Designing a minibinder against Aerococcus cysteine desulfurase

Target, cysteine desulfurase from Aerococcus: MAFKEKEQLKGSQKTYQVHPNCKAYTLRDYGFTSTKVGNYQIEIPIRPEFQASHYLLLKVQIDKSVDKLQMNVTNKTGLKAVNVYQNSDMADLAKRLEEILADLVENQVLAINED

Starting binder: SDEVAREFRDMIERIEERDDVEGARRVLRELREYARSSFRLFALYWRLQKYLRRLERERRRSRGGRGRRRR

Modelled complex:
């Protein structure tokens, strides 16, 4: 639940951090919203196609200093954490999640930590 | 494109500042077509949809509680 310098989704082999070039305007331009305490957040559906009724949510939160982050994957209500990598039945959702994370890296929101 | 996403983000911000329910519905309809091709645009579509559902829920609660002092 706490903001961290490096974040790893459940079941993932990749660790992420806030991109070194990321600023508040970077987050706003990507579609993040501000919270009352000044943090930033976005929710991005993970679905195999636009009209699919089976989907998950990626939630990314970044602190007000644009320095630390928290990420998780949940069910569509946001109440239950999901390990999208746990079994092959979710392989298409895991692939979609990887594409979303790559887009966040391409847009200088996130950077992959090279451990 | 980045320009399209920025335009929709700006419209959504104005909608949210003004609680513009009718504007939200119009933009959501238009944005639906763009959201099929882009993660970023789909995230904006989702944000606006959640905003509209939340605002409609809040208005139902407010109307239920507003019976006490109206002229």
């Amino acid at each position: 639940m706490a903001f961290k310098e490096k974040e790893q989704l459940k079941g993932s082999q990749k660790t992420y951090q806030v991109h070194p070039n990321c600023k508040a305007y970077t987050l706003r331009d990507y579609g993040f919203t501000s919270t009352k305490v000044g943090n930033y957040q976005i929710e991005i559906p993970i679905r195999p196609e636009f009209q699919a009724s089976h989907y998950l949510l990626l939630k990314v939160q970044i602190d007000k200093s644009v320095d630390k982050l928290q990420m998780n994957v949940t069910n569509k209500t946001g109440l239950k954490a999901v390990n999208v990598y746990q079994n092959s039945d979710m392989a298409d959702l895991a692939k979609r999640l990887e594409e979303i994370l790559a887009d966040l890296v391409e847009n200088q929101v996130l950077a992959i930590n090279e451990d | 494109s980045d320009e399209v996403a920025r335009e929709f983000r700006d419209m959504i911000e104005r909608i949210e500042e003004r609680d513009d329910v009718e504007g939200a519905r119009r933009v959501l309809r238009e944005l639906r077509e763009y959201a099929r091709s882009s993660f970023r645009l789909f995230a904006l579509y989702w944000r606006l949809q959640k905003y509209l559902r939340r605002l409609e829920r809040e208005r139902r609660r407010s109307r239920g509680g507003r019976g006490r002092r109206r002229r």

All structures and binding effects described here are computed predictions, not measurements.

1. What does Arg32Pro, in the binder's second helix, do to the starting design? Result: The predicted effect is neutral. Proline rests against target Phe50 as arginine does, and binder Trp46 gains a hydrogen bond to target Glu43. The Phe50 contact apparently needs no positive charge at this position. The starting design remains the running best.

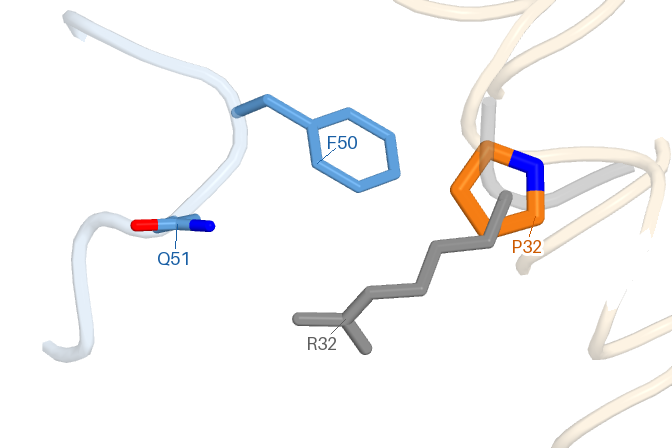
Arg32Pro is shown with the old side chain in gray, the new one in orange, and target Phe50 and Gln51 in blue. Only one of the repeated predictions is pictured each time, with dashes for its possible hydrogen bonds; the text counts only contacts that most of the models share.

2. How does the binder fare with Glu13Asp in helix 1, Arg36Trp in helix 2, and Ala43Asp and Leu44Arg in helix 3? Result: The predicted effect is negative, and the variant is dropped. It cannot be placed reliably on the target. In the running best, Glu13 forms a salt bridge with target Arg28, Arg36 meets target Phe50, Ala43 sits against target Ile42, and Leu44 only grazes target Gly31. A charged aspartate beside the nonpolar isoleucine may be costly, but no substitution is tested alone.

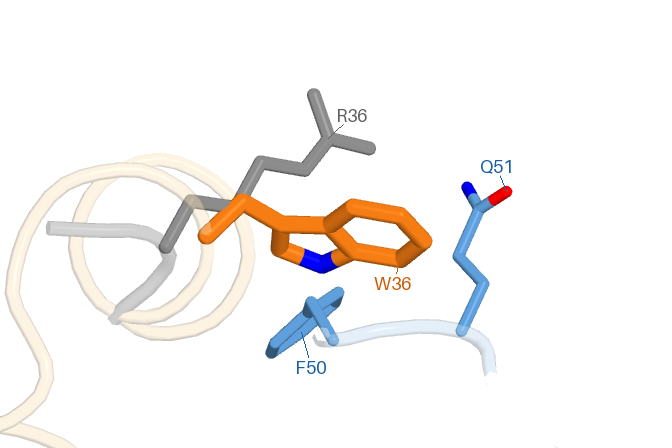
Arg36Trp appears near target Phe50 and Gln51, with the variant overlaid on the earlier design's pose.

3. What follows from pairing Arg32Glu with Phe42Tyr in helix 3? Result: Predicted binding is essentially unchanged, so the running best stands. Glu32 keeps the contact with target Phe50, while Tyr42 still lies against target Pro45 and Phe50 and now hydrogen-bonds to target Arg47. Binder Tyr45 gains a hydrogen bond to target Gln51, but binder Glu13 loses its salt bridge to target Arg28. These changes may offset one another.

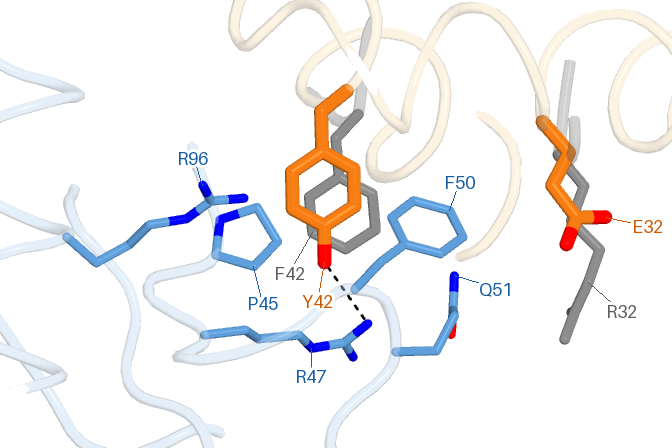
Phe42Tyr and Arg32Glu are drawn with target Pro45, Arg47, Phe50, Gln51 and Arg96.

4. What happens when helix 3 carries Arg40Phe and Trp46Val? Result: The pair has a negative predicted effect and is discarded. No dependable model of the complex emerges. In the running best, Arg40 hydrogen-bonds to the backbone of target Asp29 and leans on target Tyr30, while Trp46 covers target Glu43, Pro45, Tyr55 and Leu57. A phenylalanine side chain cannot donate that bond, and valine offers far less surface than tryptophan, so either could be responsible.

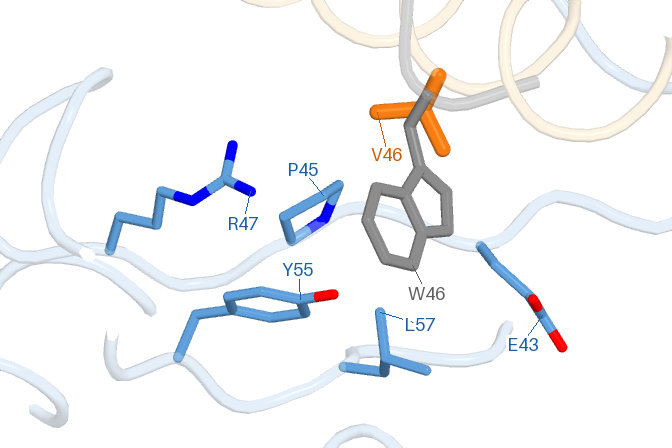
Trp46Val is shown among target Glu43, Pro45, Arg47, Tyr55 and Leu57.

5. How do Arg9Gln, in helix 1, and Trp46Asn affect the binder? Result: Their predicted effect is negative, and neither is kept. The variant's placement is uncertain. The original Arg9 forms a salt bridge with target Asp29 and hydrogen-bonds to the backbone of target Arg28, despite the nearby like charge. Glutamine removes the charge behind that bridge, and asparagine replaces a broad ring with a small polar group. Both losses plausibly matter.

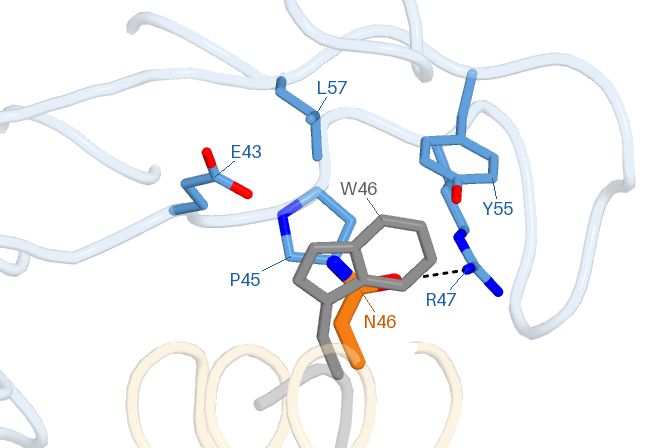
Trp46Asn is shown with target Glu43, Pro45, Arg47, Tyr55 and Leu57.

6. What is the effect of Phe39Val alone, in helix 3? Result: The predicted effect is positive, and this variant becomes the running best. Phenylalanine lies across Arg96, Glu99, Ile100 and Asp103 on a target helix, whereas valine touches only Ile100 and Asp103. A compact branched side chain may fit the isoleucine without pressing a large ring against its charged neighbours.

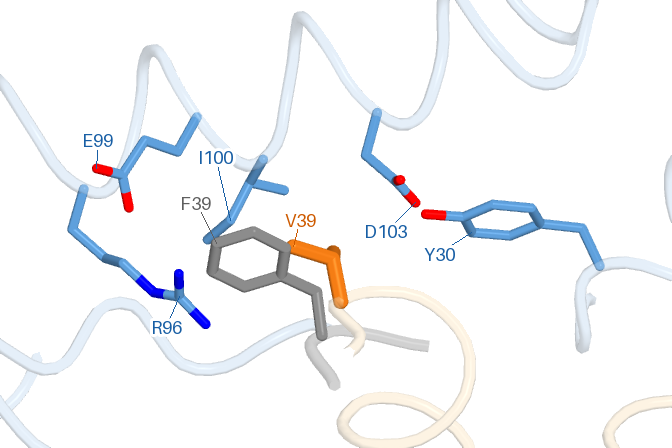
Phe39Val is drawn beside target Tyr30, Arg96, Glu99, Ile100 and Asp103.

7. With Val39 in place, what do Arg36Lys and Trp46Tyr do? Result: Together they have a positive predicted effect, and both join the running best. Lys36 preserves the contact with target Phe50. Tyr46 stays against target Glu43, Pro45 and Leu57, though it gives up tryptophan's hydrogen bond to Glu43 and its contact with target Tyr55. A smaller aromatic ring seems sufficient, but the contacts do not explain the gain or show which substitution supplies it.

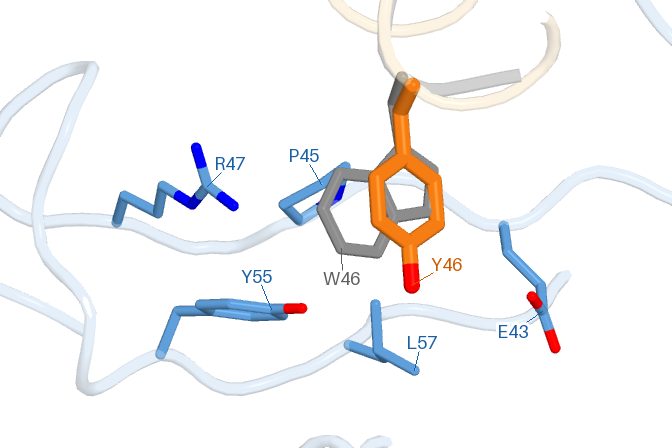
Trp46Tyr appears with target Glu43, Pro45, Arg47, Tyr55 and Leu57.

8. How does the binder respond to Val39Leu? Result: The predicted effect is strongly negative, so Val39 stays. Valine nestles against target Ile100 and Asp103, while the leucine variant has no trustworthy bound arrangement. Size alone is an unlikely cause, since the larger phenylalanine is accommodated in the starting design. Shape may matter more, as valine branches closer to the backbone than leucine does.

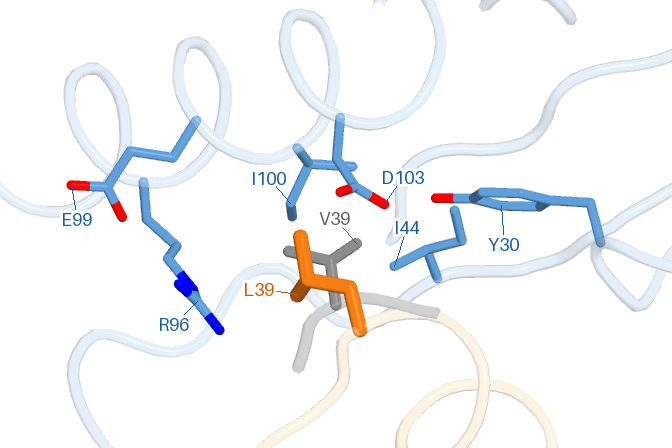
Val39Leu is shown near target Tyr30, Ile44, Arg96, Glu99, Ile100 and Asp103.

9. What does Ala35Glu change in helix 2? Result: Its predicted effect is neutral, and Ala35 is retained. Alanine touches target Phe50, but glutamate finds no lasting partner, and binder Arg32 and Lys36 also leave that ring. Meanwhile binder Val39 reaches target Ile44 and binder Ala43 meets target Ile42. Added packing by helix 3 may compensate for what helix 2 loses.

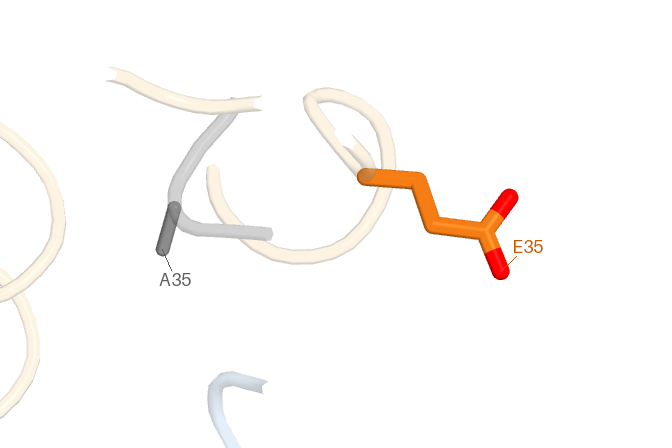
Ala35Glu is shown with the old binder overlaid on the new pose and no target residue near enough to draw.

10. What comes of combining Arg40Val with Tyr46Asn? Result: A large negative effect is predicted, leaving the running best unchanged. The complex cannot be modelled with confidence. Valine cannot reproduce the hydrogen bond from binder Arg40 to the backbone of target Asp29, and asparagine lacks the ring that covers target Glu43, Pro45 and Leu57. As in variant 4, the two positions' contributions cannot be separated.

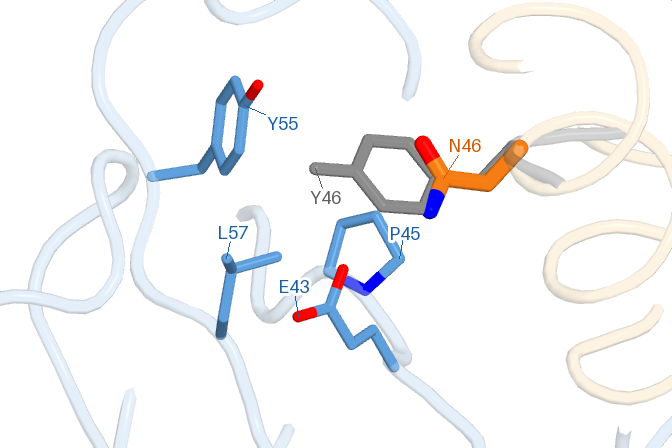
Tyr46Asn is overlaid on the earlier design's pose, beside target Glu43, Pro45, Tyr55 and Leu57.

11. How do Leu31Met in helix 2 and Phe42Leu in helix 3 fare? Result: The predicted effect is positive, making this the running best. Neither side chain at position 31 steadily touches the target, and Leu42 keeps phenylalanine's contacts with target Pro45 and Phe50. Elsewhere, binder Val39 gains target Ile44 and binder Ala43 gains target Ile42. The pair may let helix 3 settle more snugly on this nonpolar strand.

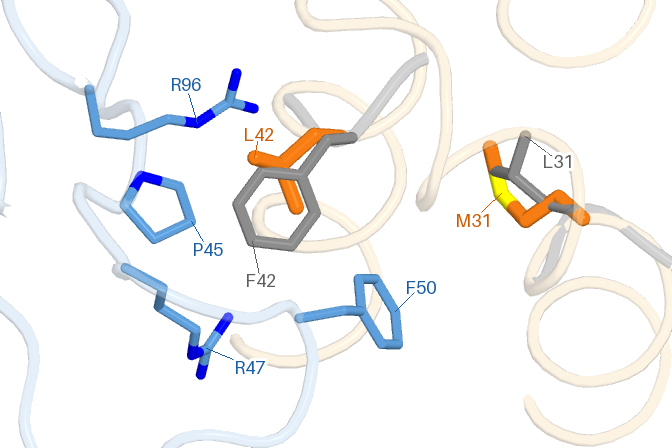
Phe42Leu and Leu31Met are drawn with target Pro45, Arg47, Phe50 and Arg96.

12. What happens with Val39Ala and Arg47Val, both in helix 3? Result: The effect is predicted to be strongly negative, and the variant is set aside. Where it would sit is unclear. In the running best, Val39 contacts target Ile44, Ile100 and Asp103, while binder Arg47 hydrogen-bonds to the backbone of target Gly31 and rests on target Thr33. Alanine may underfill the first site, and a valine side chain cannot supply the bond at the second.

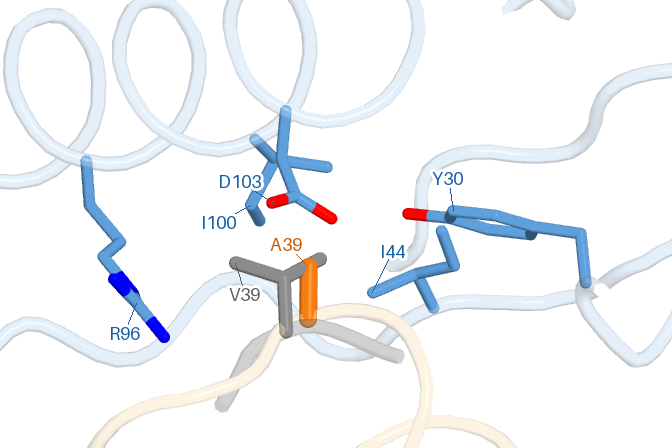
Val39Ala appears among target Tyr30, Ile44, Arg96, Ile100 and Asp103.

13. What does Glu3Ala do in helix 1? Result: The predicted effect is neutral, and the substitution is not carried forward. Neither side chain makes a persistent contact with the target, which probably explains why removing the charge matters little.

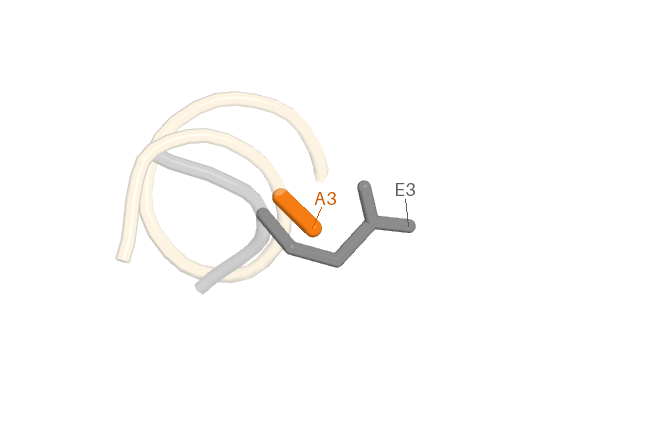
Glu3Ala is shown with no target residue close enough to draw.

14. How do Lys36Glu and Tyr45Val act together? Result: They have a negative predicted effect, so the running best holds. Glu36 still touches target Phe50, but Val45 loses tyrosine's contact with that ring, and binder Leu42 separates from target Pro45. Lost packing along helix 3 is a plausible cause, although the charge reversal at position 36 may contribute.

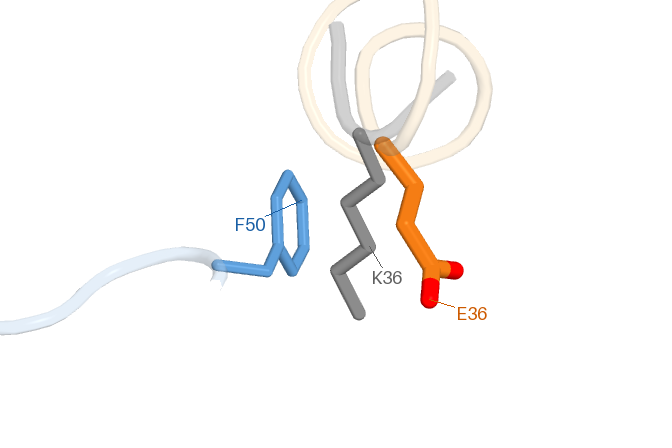
Lys36Glu is drawn beside target Phe50.

15. What is the consequence of Val39Asn? Result: The predicted effect is strongly negative, and valine is kept. Asparagine still contacts target Ile100 and Asp103 and adds a hydrogen bond to target Arg96, but it loses target Ile44. The new bond apparently cannot repay the cost of putting a polar amide in a partly nonpolar site.

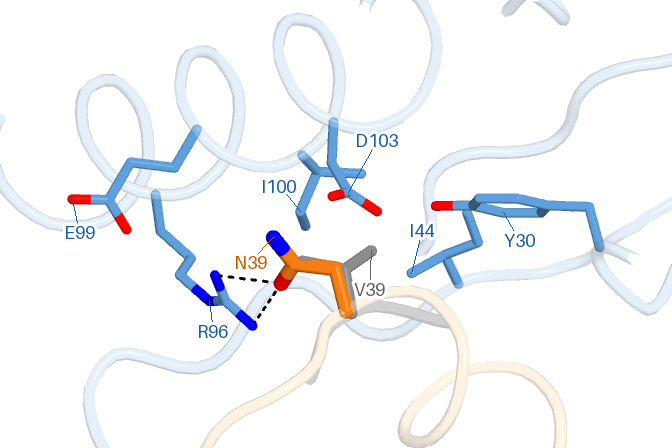
Val39Asn is shown with target Tyr30, Ile44, Arg96, Glu99, Ile100 and Asp103.

16. What follows from Asp10Leu and Ile12Val in helix 1, Asp19Glu in a loop, and Arg32Glu? Result: The combined predicted effect is positive, and all four enter the running best. Position 10 only brushes target Arg28 before and after, and positions 12 and 19 have no steady target partner. Glu32 keeps target Phe50 but loses target Gln51, and binder Arg40 loses its hydrogen bond to target Asp29. These contacts do not account for the improvement, and no single substitution can be credited.

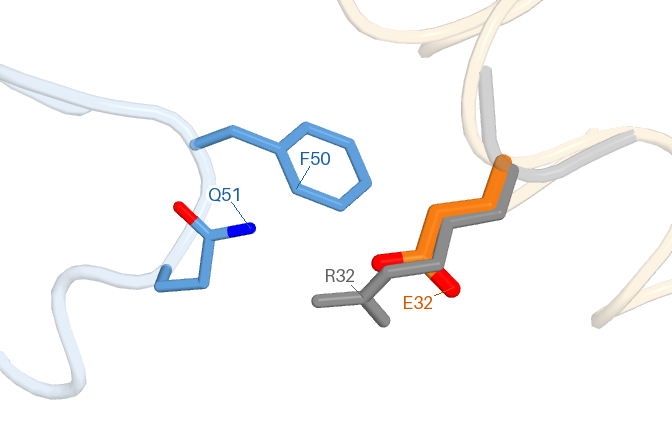
Arg32Glu appears next to target Phe50 and Gln51.

17. How does the binder fare with Glu13Gly, Glu32Lys, Arg40Lys and Tyr46Arg? Result: A strongly negative effect is predicted, and none is adopted. The variant has no reliable placement. In the running best, these positions respectively meet target Arg28, Phe50, Tyr30 and the patch around Pro45 and Leu57. Glycine cannot form the Arg28 salt bridge and tends to loosen helices, while Arg46 puts a charge where an aromatic ring sat. Any of the four could contribute.

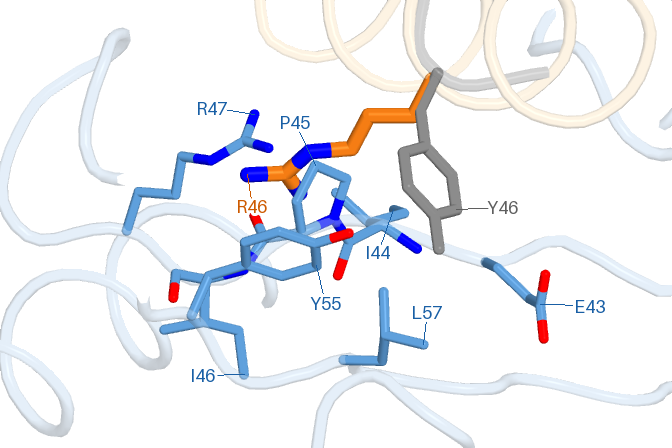
Tyr46Arg is overlaid on the earlier design's pose, near target residues including Glu43, Pro45, Tyr55 and Leu57.

The best design overall is variant 16: SDEVAREFRLMVERIEEREDVEGARRVLREMEEYAKSSVRLLALYYRLQKYLRRLERERRRSRGGRGRRRR

It carries Asp10Leu, Ile12Val, Asp19Glu, Leu31Met, Arg32Glu, Arg36Lys, Phe39Val, Phe42Leu and Trp46Tyr. Its predicted binding is far better than that of the starting design, and its interface is modelled with confidence.

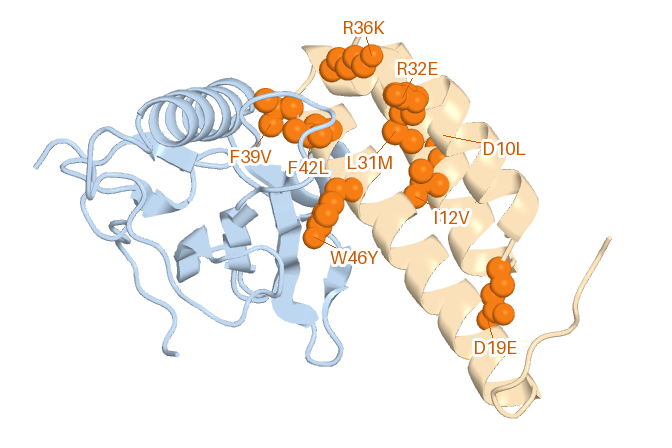
The whole final complex shows the target in pale blue, the binder in pale orange, and side chains that differ from the start as orange spheres.

The predictions favor an interface centred on binder helix 3. The clearest preference is for valine at position 39, against target Ile44, Ile100 and Asp103. Phenylalanine does less well there, and leucine and asparagine do far worse. Binder Leu42 and Ala43 provide nonpolar packing, the first on target Pro45 and Phe50 and the second on target Ile42 and Ile44. Aromatic rings appear to suit binder position 45, against target Phe50, and position 46, over target Glu43, Pro45, Tyr55 and Leu57. Binder positions 32, 35 and 36 also border Phe50 but are more tolerant.

Around this core, the favored design keeps salt bridges from binder Arg9, Glu13 and Lys50 to target Asp29, Arg28 and Glu43, respectively. It also keeps binder Arg40 against target Tyr30 and binder Arg47 bonded to the backbone of target Gly31. The predictions argue against removing the ring at binder position 45 or 46, placing a charge at 43, or replacing the arginines at 9, 40 and 47, although these cautions all rest on variants with several substitutions.